# Mutating a nanobody against a stress-response A/B barrel protein

The starting design is a nanobody that sits against helices of a stress-response A/B barrel domain-containing protein from an Actinomycetota bacterium.

Target sequence: MLEHVVLFRLPPGQLAGLDGFISALKQFLGECGDIVESRVVGDLGLRAANDRAYHVMAVIRFEDAASFLDYVGSEAHQTFLRDVIRARNVALAGIQVPSKTLEC

Starting nanobody: QVQLVESGGGLVQAGGSLRLSCAASGSSISSFIPGWYRQAPGKQRELVAAILFNGDLIYADSVKGRFTISRDNAKNTVYLQMNSLKPGDTAVYYCNLLSATDIDSPRYWGQGTQVTVSS

A model of the two together, with the target as the first chain:
């Protein structure tokens, strides 16, 4: 099991579209056949925002690296990146980590 | 435009070996995650093997210990060595190059090469 964790930042002046972005993201993830489960959450707004603050986090769980590669190369993923991320100039940062986290 | 041409498929007896080659042109394979997929009749295409950017190799459980993926960047070629072949390995084998960063052309596929394993 691995998790793909992605942070999304909408451009300044487009925050009114945040709910629409979250809906598009959830719809896209629902179209993916390789995902074990996913979680999409908004930032709580507990710190002062600036131009670099992220607005949305997605945590996407995959069975293995093969499933993640299928997701990255899928038509649904390509369409989402082109029609939502690039088209709306959404910034993102991502990491892939083991699902089993530290229990200290 | 990246073009991929597979070769080395054919008919082989169970227990035998084949070596598939995938010659790439139009771009260096070092810019991609190279992989082999296969599709048997009536089944979905499945990943057989891939080389990750960190050099790690991933294999389908059904082929571990029998198949080896490799590459030769100087020849711009990806290989799949298939040993101890079983009738269940019968499929069309496809070479694939995946880019995580080029959303206009994220994947390239070859036309496929048939592998048939007789009992």
């Amino acid at each position: 099991m691995l998790e793909h964790v992605v942070l999304f930042r909408l451009p300044p002046g487009q925050l009114a579209g945040l709910d629409g972005f979250i809906s598009a993201l959830k719809q896209f993830l629902g179209e993916c056949g390789d995902i074990v489960e996913s979680r999409v959450v908004g930032d709580l707004g507990l710190r002062a925002a600036n131009d670099r603050a992220y607005h949305v986090m997605a945590v996407i769980r995959f069975e293995d690296a093969a499933s993640f590669l299928d997701y990255v190369g899928s038509e649904a993923h390509q369409t989402f990146l082109r029609d939502v991320i690039r088209a709306r100039n959404v910034a993102l940062a991502g990491i892939q980590v083991p699902s089993k986290t530290l229990e200290c | 435009q990246v073009q991929l041409v597979e070769s080395g498929g054919g008919l082989v007896q169970a227990g035998g070996s084949l070596r598939l080659s995938c010659a790439a042109s139009g771009s260096s394979i070092s810019s991609f995650i190279p992989g082999w997929y296969r599709q048997a009749p009536g089944k979905q295409r499945e990943l057989v093997a891939a080389i990750l950017f960190n050099g790690d190799l991933i294999y389908a459980d059904s082929v571990k210990g029998r198949f080896t993926i490799s590459r030769d960047n100087a020849k711009n070629t990806v290989y799949l060595q298939m040993n101890s072949l079983k009738p269940g390995d019968t499929a069309v084998y496809y070479c694939n190059l995946l880019s995580a960063t080029d959303i206009d052309s994220p994947r390239y596929w070859g036309q496929g090469t048939q592998v048939t394993v007789s009992s």

Numbering runs sequentially along each chain, without an antibody scheme. Every structure, gain, loss and tie described here is computed, not measured.

The binder's Ile33 (CDR1), Leu52 (CDR2) and Leu98 (CDR3) gather around target Leu69, while its Leu47 (framework) and Ile58 (CDR2) cover target Ala66 and Ala65, respectively. Further along CDR3, the binder reaches target Asp70, Gly73, Gln78, Leu81 and Arg86.

All mutations are in the binder. Each variant is made from, and compared with, the best design so far, called the parent.

## Ala50Asn + Leu98Asn

Ala50, in CDR2, grazes target Leu69, and Leu98 packs against target Leu69 and Val72. Is this variant predicted to improve on the parent?

No, it is a step backward, with no reliable pose. Polar amides probably suit this hydrophobic patch poorly.

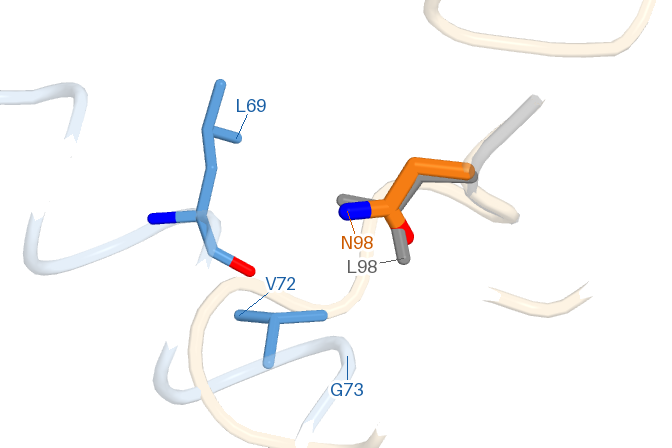
Leu98Asn on the parent's pose near target Leu69, Val72 and Gly73, with the old side chain gray, the new one orange and target residues blue. Dashes in these pictures mark polar contacts in a single prediction; the text counts only contacts that most of the models share.

## Leu98Val + Arg107Lys

Leu98 covers target Leu69 and Val72. In CDR3, Arg107 forms a salt bridge with target Asp70, rests on Gly73 and hydrogen-bonds to the Leu69 and Gly73 backbone. Should we expect a gain in binding?

No, a loss is predicted, and the pose is uncertain. Valine has less reach and lysine fewer hydrogen-bond donors, so either could be responsible.

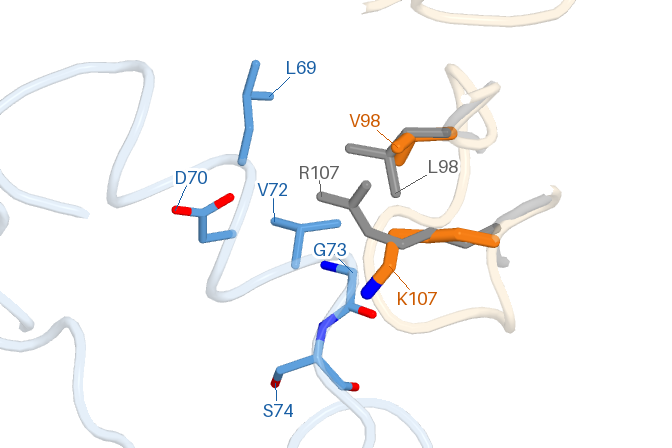
Leu98Val + Arg107Lys on the parent's pose, near target Leu69, Asp70, Val72 and Gly73.

## Ile103Ser + Asp104Tyr

In CDR3, Ile103 packs against target Leu81 and Arg86, and Asp104 pairs with that arginine's charge. For predicted binding, is this an upgrade or a downgrade?

Neither; it is a sideways move. Ser103 only brushes target Leu81, while Tyr104 lies against Arg86. Aromatic packing may offset the lost contacts.

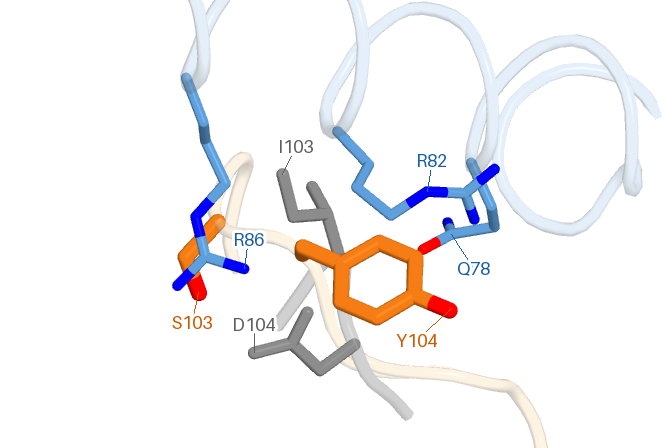
Ile103Ser + Asp104Tyr near target Gln78, Arg82 and Arg86, with the parent laid onto the new pose.

## Asp102Met + Ile103Arg

Asp102, in CDR3, has no lasting contact, while Ile103 touches target Leu81 and Arg86. Is the variant predicted to beat the parent?

Yes, it is an improvement and becomes the parent. Met102 packs against target strand residues His4, Val6, Leu92 and Gly94. Arg103 hydrogen-bonds to the target's Val90 backbone and, through its own backbone, to Arg86. Binder Ser105 also gains a hold on target Val72. Covering the largely nonpolar strand surface probably helps, though the mutations cannot be credited separately.

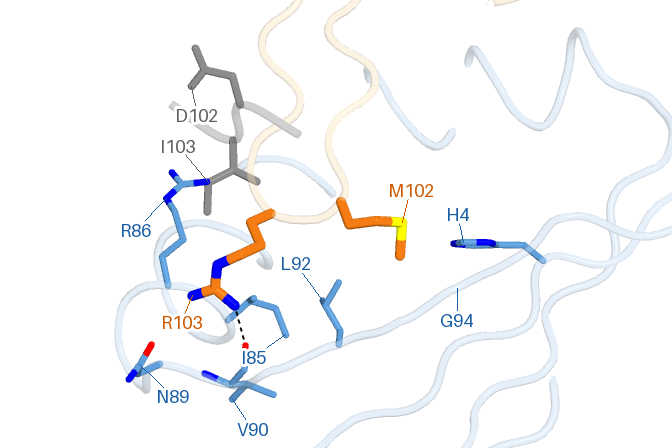
Asp102Met + Ile103Arg near target His4, Arg86, Val90 and Leu92, with the parent laid onto the new pose.

## Ala100Thr + Arg103Asn

Ala100, in CDR3, makes no consistent contact; Arg103 bonds to target Arg86 and Val90. Should this count as a predicted gain in binding?

No, predicted binding falls. Thr100 packs on target Val72, but Asn103 keeps only the Arg86 bond, and binder Ser105 loses its hydrogen bonds to target Val72 and His77. Asparagine is probably too short to reach Val90.

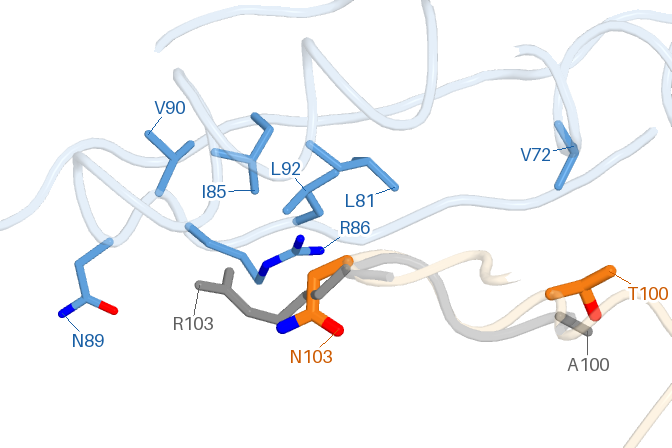
Ala100Thr + Arg103Asn beside target Val72, Arg86 and Val90.

## Ile58Val + Arg107Met

Ile58 covers target Ala65, and in this parent Arg107 simply rests on target Gly73. Do the predictions make this an upgrade or a downgrade?

A large downgrade, with no dependable pose. Trimming a hydrophobic contact and removing a positive charge near target Asp70 are both plausible causes.

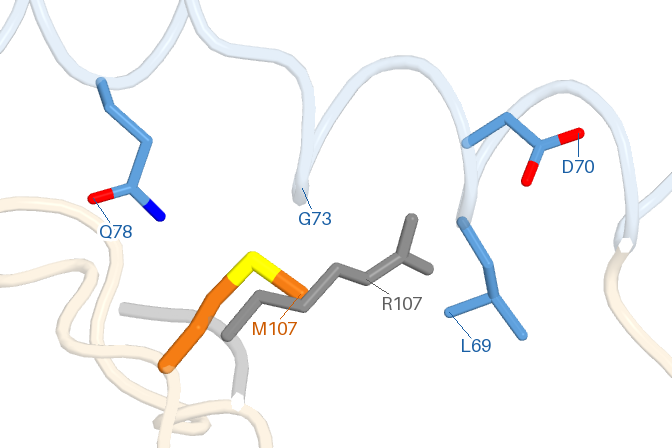
Arg107Met beside target Leu69, Asp70 and Gly73.

## Arg103Glu + Ser105His

Arg103 bonds to target Arg86 and Val90. Ser105, in CDR3, hydrogen-bonds with target Val72, His77 and Gln78. Is an improvement predicted?

No, it is a step backward, and the pose is unresolved. Glutamate cannot donate a hydrogen bond to a backbone carbonyl, and histidine may crowd the serine's niche.

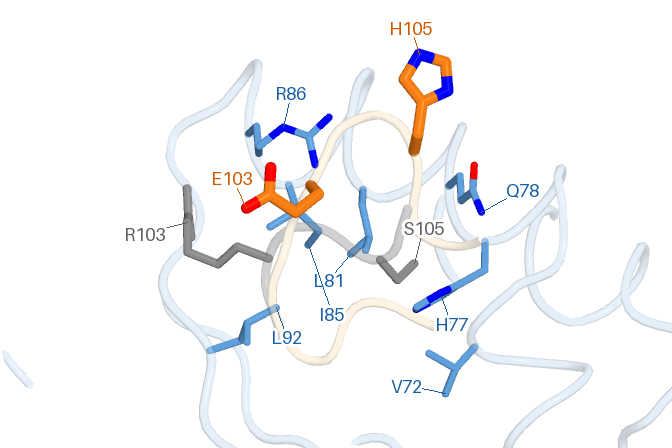
Arg103Glu + Ser105His on the parent's pose, near target Val72, His77, Gln78 and Arg86.

## Asp104Gly + Arg107Tyr

Asp104 packs and forms a salt bridge with target Arg86; Arg107 lies on target Gly73. Should we expect stronger binding?

No, a large loss is predicted, without a credible pose. Glycine may loosen the loop, and tyrosine cannot supply arginine's charge.

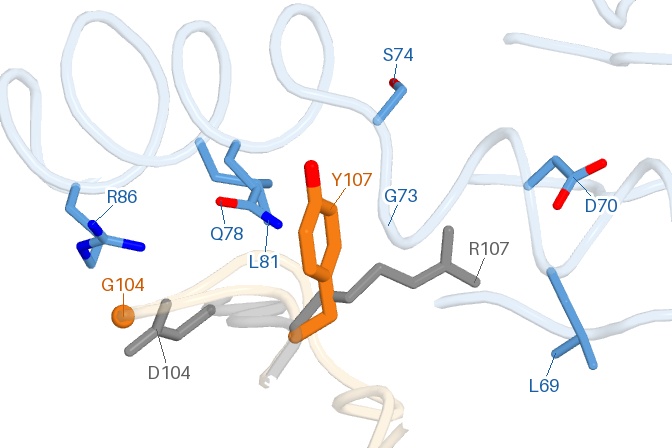
Asp104Gly + Arg107Tyr on the parent's pose, near target Asp70, Gly73 and Arg86.

## Asp104Tyr + Pro106Ala

Asp104 pairs with target Arg86, while Pro106, in CDR3, skims target Gln78. Is the computed result an upgrade or a downgrade?

An upgrade, and the new parent. Tyr104 packs on target Arg86, and Ala106 still skims Gln78. Binder framework residue Tyr37 gains a hydrogen bond to target Asp70, and Arg103 packs on target Ile85, although Ser105 lets go of target His77 and Gln78. Removing proline may let the loop resettle, but tyrosine could matter as much.

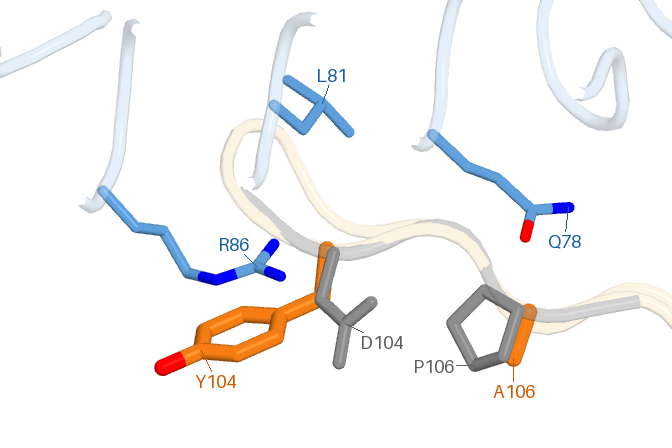
Asp104Tyr + Pro106Ala beside target Gln78, Leu81 and Arg86.

## Arg103Asp + Arg107Thr

Arg103 engages target Ile85, Arg86 and Val90. Arg107 now hydrogen-bonds to the target's Leu69 backbone and rests on Gly73. Is this variant predicted to do better?

No, it does worse. Asp103 merely brushes target Leu92, and Thr107 target Gln78. Binder Leu98 and Met102 lose target Leu69 and Val6, respectively. The short replacements apparently cannot reach the backbone that the arginines held.

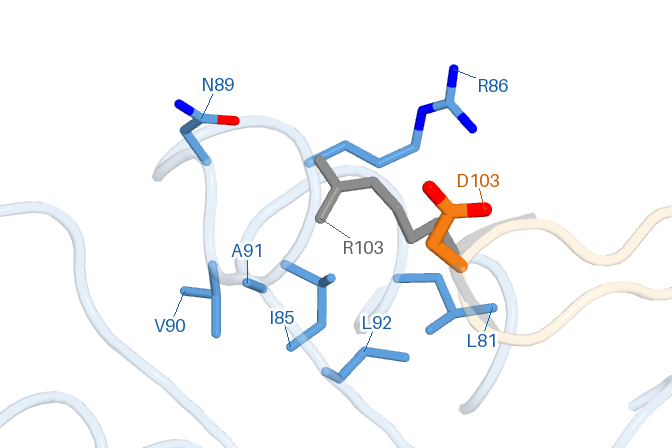
Arg103Asp beside target Ile85, Arg86, Val90 and Leu92.

## Met102Ile + Arg107Gly

Met102 covers target His4, Val6, Leu92 and Gly94; Arg107 holds target Leu69 and Gly73. Should this be considered a predicted gain?

No, predicted binding drops sharply. Ile102 keeps methionine's partners, but Gly107 has no stable contact, and binder Tyr37, Leu52 and Arg103 each lose one. Removing the arginine looks the likelier cause.

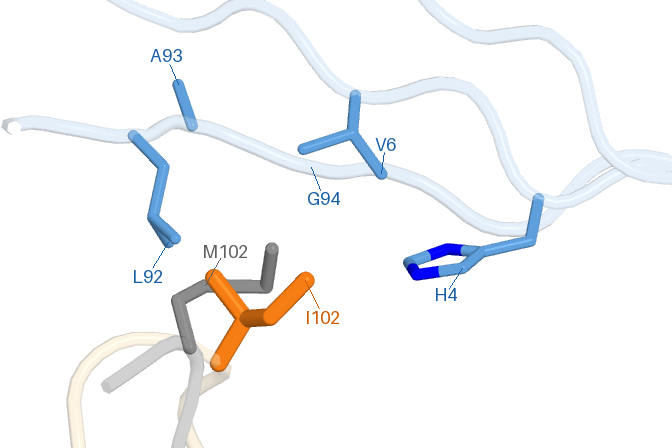
Met102Ile beside target His4, Val6, Leu92 and Gly94.

## Leu52Gln + Arg107Asp

Leu52 packs against target Leu69, whose backbone accepts a hydrogen bond from Arg107. For modelled binding, is this an upgrade or a downgrade?

A downgrade. The pose shifts, leaving Gln52 grazing target Ala65 and Asp107 grazing target Val72. Binder Tyr37 and Arg45 find target backbone to bond with, but Ile33 and Leu98 leave target Leu69. Glutamine probably disrupts the hydrophobic cluster, and target Asp70 may repel the aspartate.

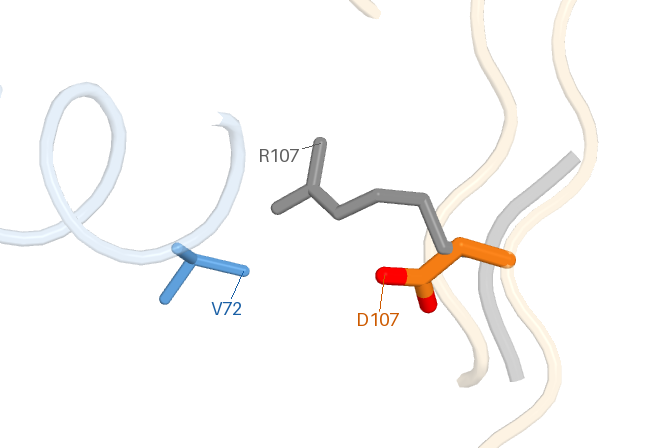
Arg107Asp near target Val72, with the parent laid onto the new pose.

## Tyr104Gln + Arg107Lys

Tyr104 lies against target Arg86; Arg107 contacts target Leu69 and Gly73. Do the predictions show an improvement?

No, a step backward. Gln104 and Lys107 preserve the packing, but the hydrogen bond to target Leu69 disappears, as does binder Tyr37's to target Asp70. Positive charge alone may not replace arginine's bonding geometry.

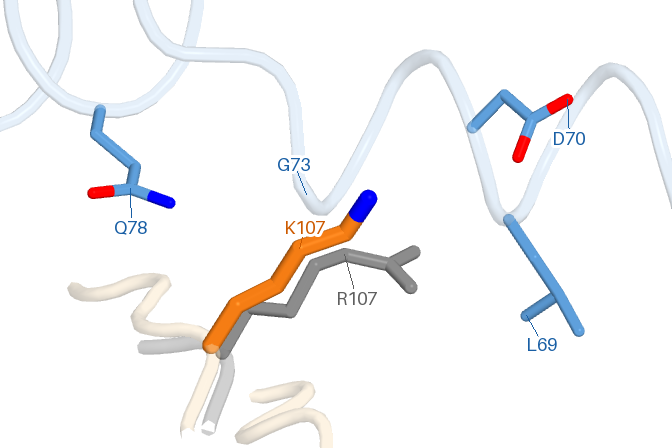
Arg107Lys beside target Leu69, Asp70 and Gly73.

## Ser105Tyr + Arg107Lys

Ser105 and Arg107 hydrogen-bond to the target backbone at Val72 and Leu69, respectively. Is a gain in binding expected?

No, a loss is predicted. Both new residues bond to the target's Gly73 backbone instead, and Tyr105 packs on target Gly73 and Gln78. Binder Tyr37, Leu52 and Arg103 lose contacts, suggesting that the new arrangement costs fit elsewhere.

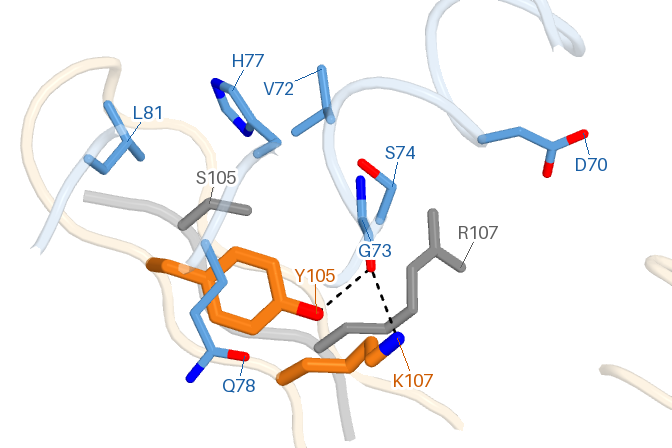
Ser105Tyr + Arg107Lys beside target Val72, Gly73 and Gln78.

## Ala100Met + Tyr104Asp

Ala100 lightly touches target Val72, and Tyr104 rests on target Arg86. Is this a predicted upgrade or downgrade?

A downgrade, even though Met100 packs on target Phe68 and Val72 and Asp104 restores the salt bridge. Binder Met102 loses target His4, and Tyr37 loses target Asp70. Methionine's bulk may displace the loop, or the lost ring may be responsible.

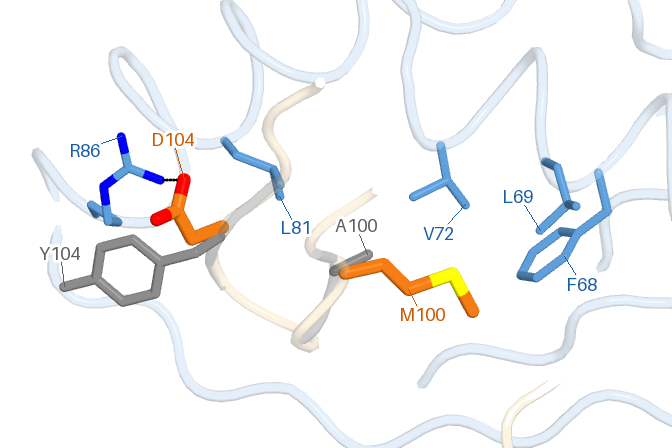
Ala100Met + Tyr104Asp beside target Phe68, Val72 and Arg86.

## Phe53Tyr + Ala100Thr

Phe53, in CDR2, has no persistent contact, and Ala100 only grazes target Val72. Is the variant predicted to improve on the parent?

Yes, and it becomes the parent. Tyr53 stays clear of the target, while Thr100 packs on target Val72, which binder Leu98 releases. Threonine may fill a small gap, though an indirect effect of Tyr53 remains possible.

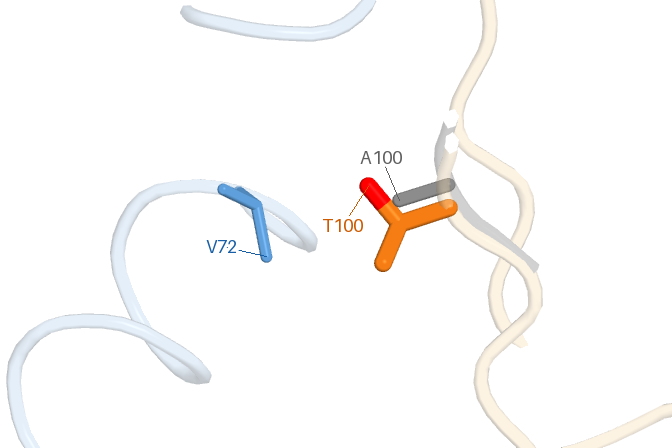
Ala100Thr beside target Val72.

## Met102Tyr + Arg107Phe

Met102 sits on the target's strands, and Arg107 on target Leu69 and Gly73. Should we expect this variant to gain binding?

No, the predicted loss is large. Tyr102 adds hydrogen bonds to target Gly94 and Gln96 but leaves Val6. Phe107 packs on target Gly73 without bonding to Leu69. The lost contacts probably outweigh the new ones.

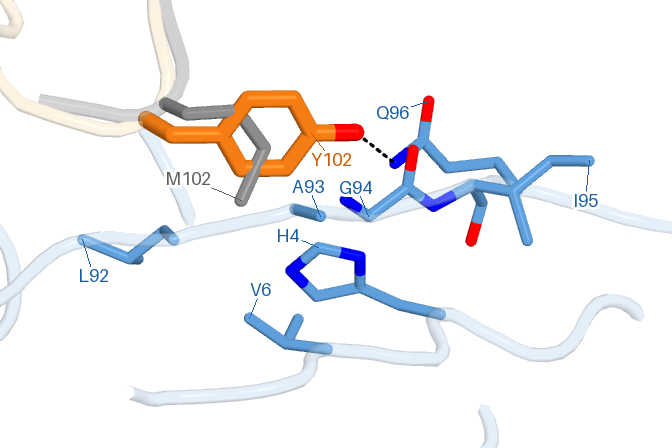
Met102Tyr beside target His4, Val6, Gly94 and Gln96.

## Ile33Phe + Arg107Asn

Ile33 packs on target Leu69, and Arg107 bonds to that residue's backbone. Is the modelled change an upgrade or a downgrade?

A steep downgrade. Phe33 finds no stable contact, Asn107 bonds to target Gly73 instead, and binder Leu98 and Tyr37 lose target Leu69 and Asp70, respectively. The cluster around Leu69 appears to loosen.

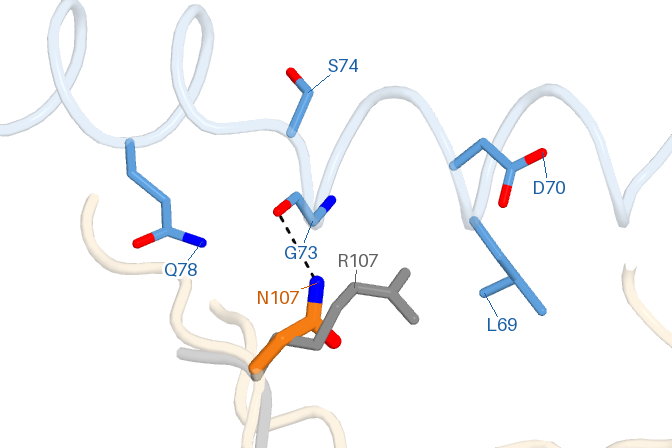
Arg107Asn beside target Leu69, Asp70 and Gly73.

## Ile58Ala + Tyr104Asp

Ile58 covers target Ala65, while Tyr104 now only brushes target Leu81 and Arg86. Is an improvement predicted?

No, a long step backward. Asp104 forms a salt bridge with target Arg86, but Ala58 falls out of contact. An exposed ion pair probably cannot repay the lost hydrophobic packing.

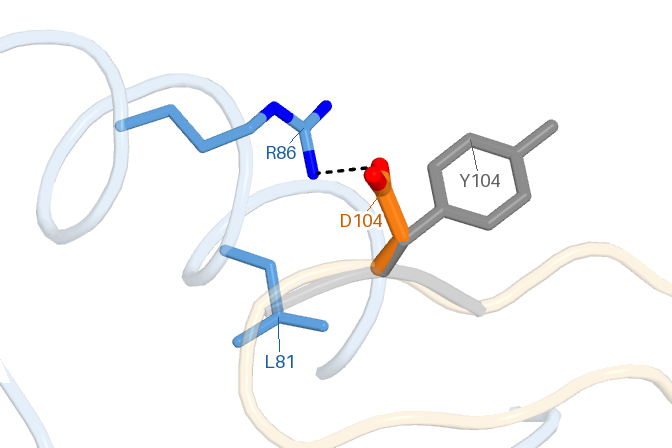
Tyr104Asp beside target Leu81 and Arg86.

## What this target wants from a binder

The best design carries Phe53Tyr + Ala100Thr + Asp102Met + Ile103Arg + Asp104Tyr + Pro106Ala. It is predicted to bind far better than the starting design, with moderate confidence in its interface.

Final nanobody: QVQLVESGGGLVQAGGSLRLSCAASGSSISSFIPGWYRQAPGKQRELVAAILYNGDLIYADSVKGRFTISRDNAKNTVYLQMNSLKPGDTAVYYCNLLSTTMRYSARYWGQGTQVTVSS

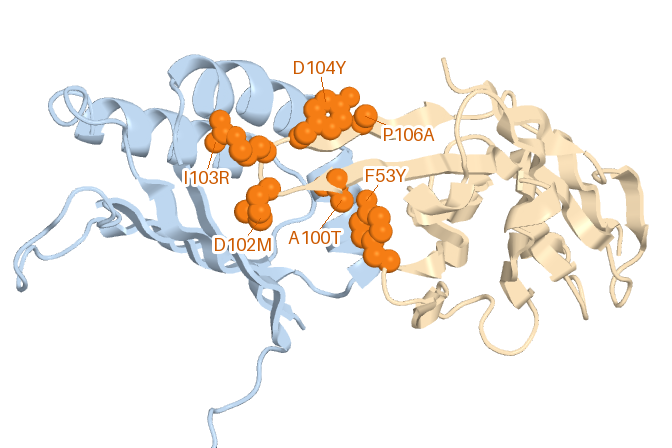
The final complex, with the target pale blue, the binder pale orange and side chains that differ from the start as orange spheres.

The predictions favor aliphatic cover for the target's helical patch: binder Ile33, Leu52 and Leu98 around target Leu69, Leu47 on Ala66, and Ile58 on Ala65. In CDR3, they favor a compact Thr100 against target Val72 and a flexible, hydrophobic Met102 on the strands.

The favored hydrogen-bond donors are binder Arg103, Ser105 and Arg107, which reach the target backbone at Val90, Val72 and Leu69, respectively, and Tyr37, which meets target Asp70. Every variant replacing either arginine fares worse, even with lysine at 107, although each also carries another mutation.

The predictions argue against shrinking the hydrophobic residues or making them polar, and against adding bulk at binder position 105. They also give no reason to insist on a salt bridge to target Arg86, since tyrosine serves at binder position 104.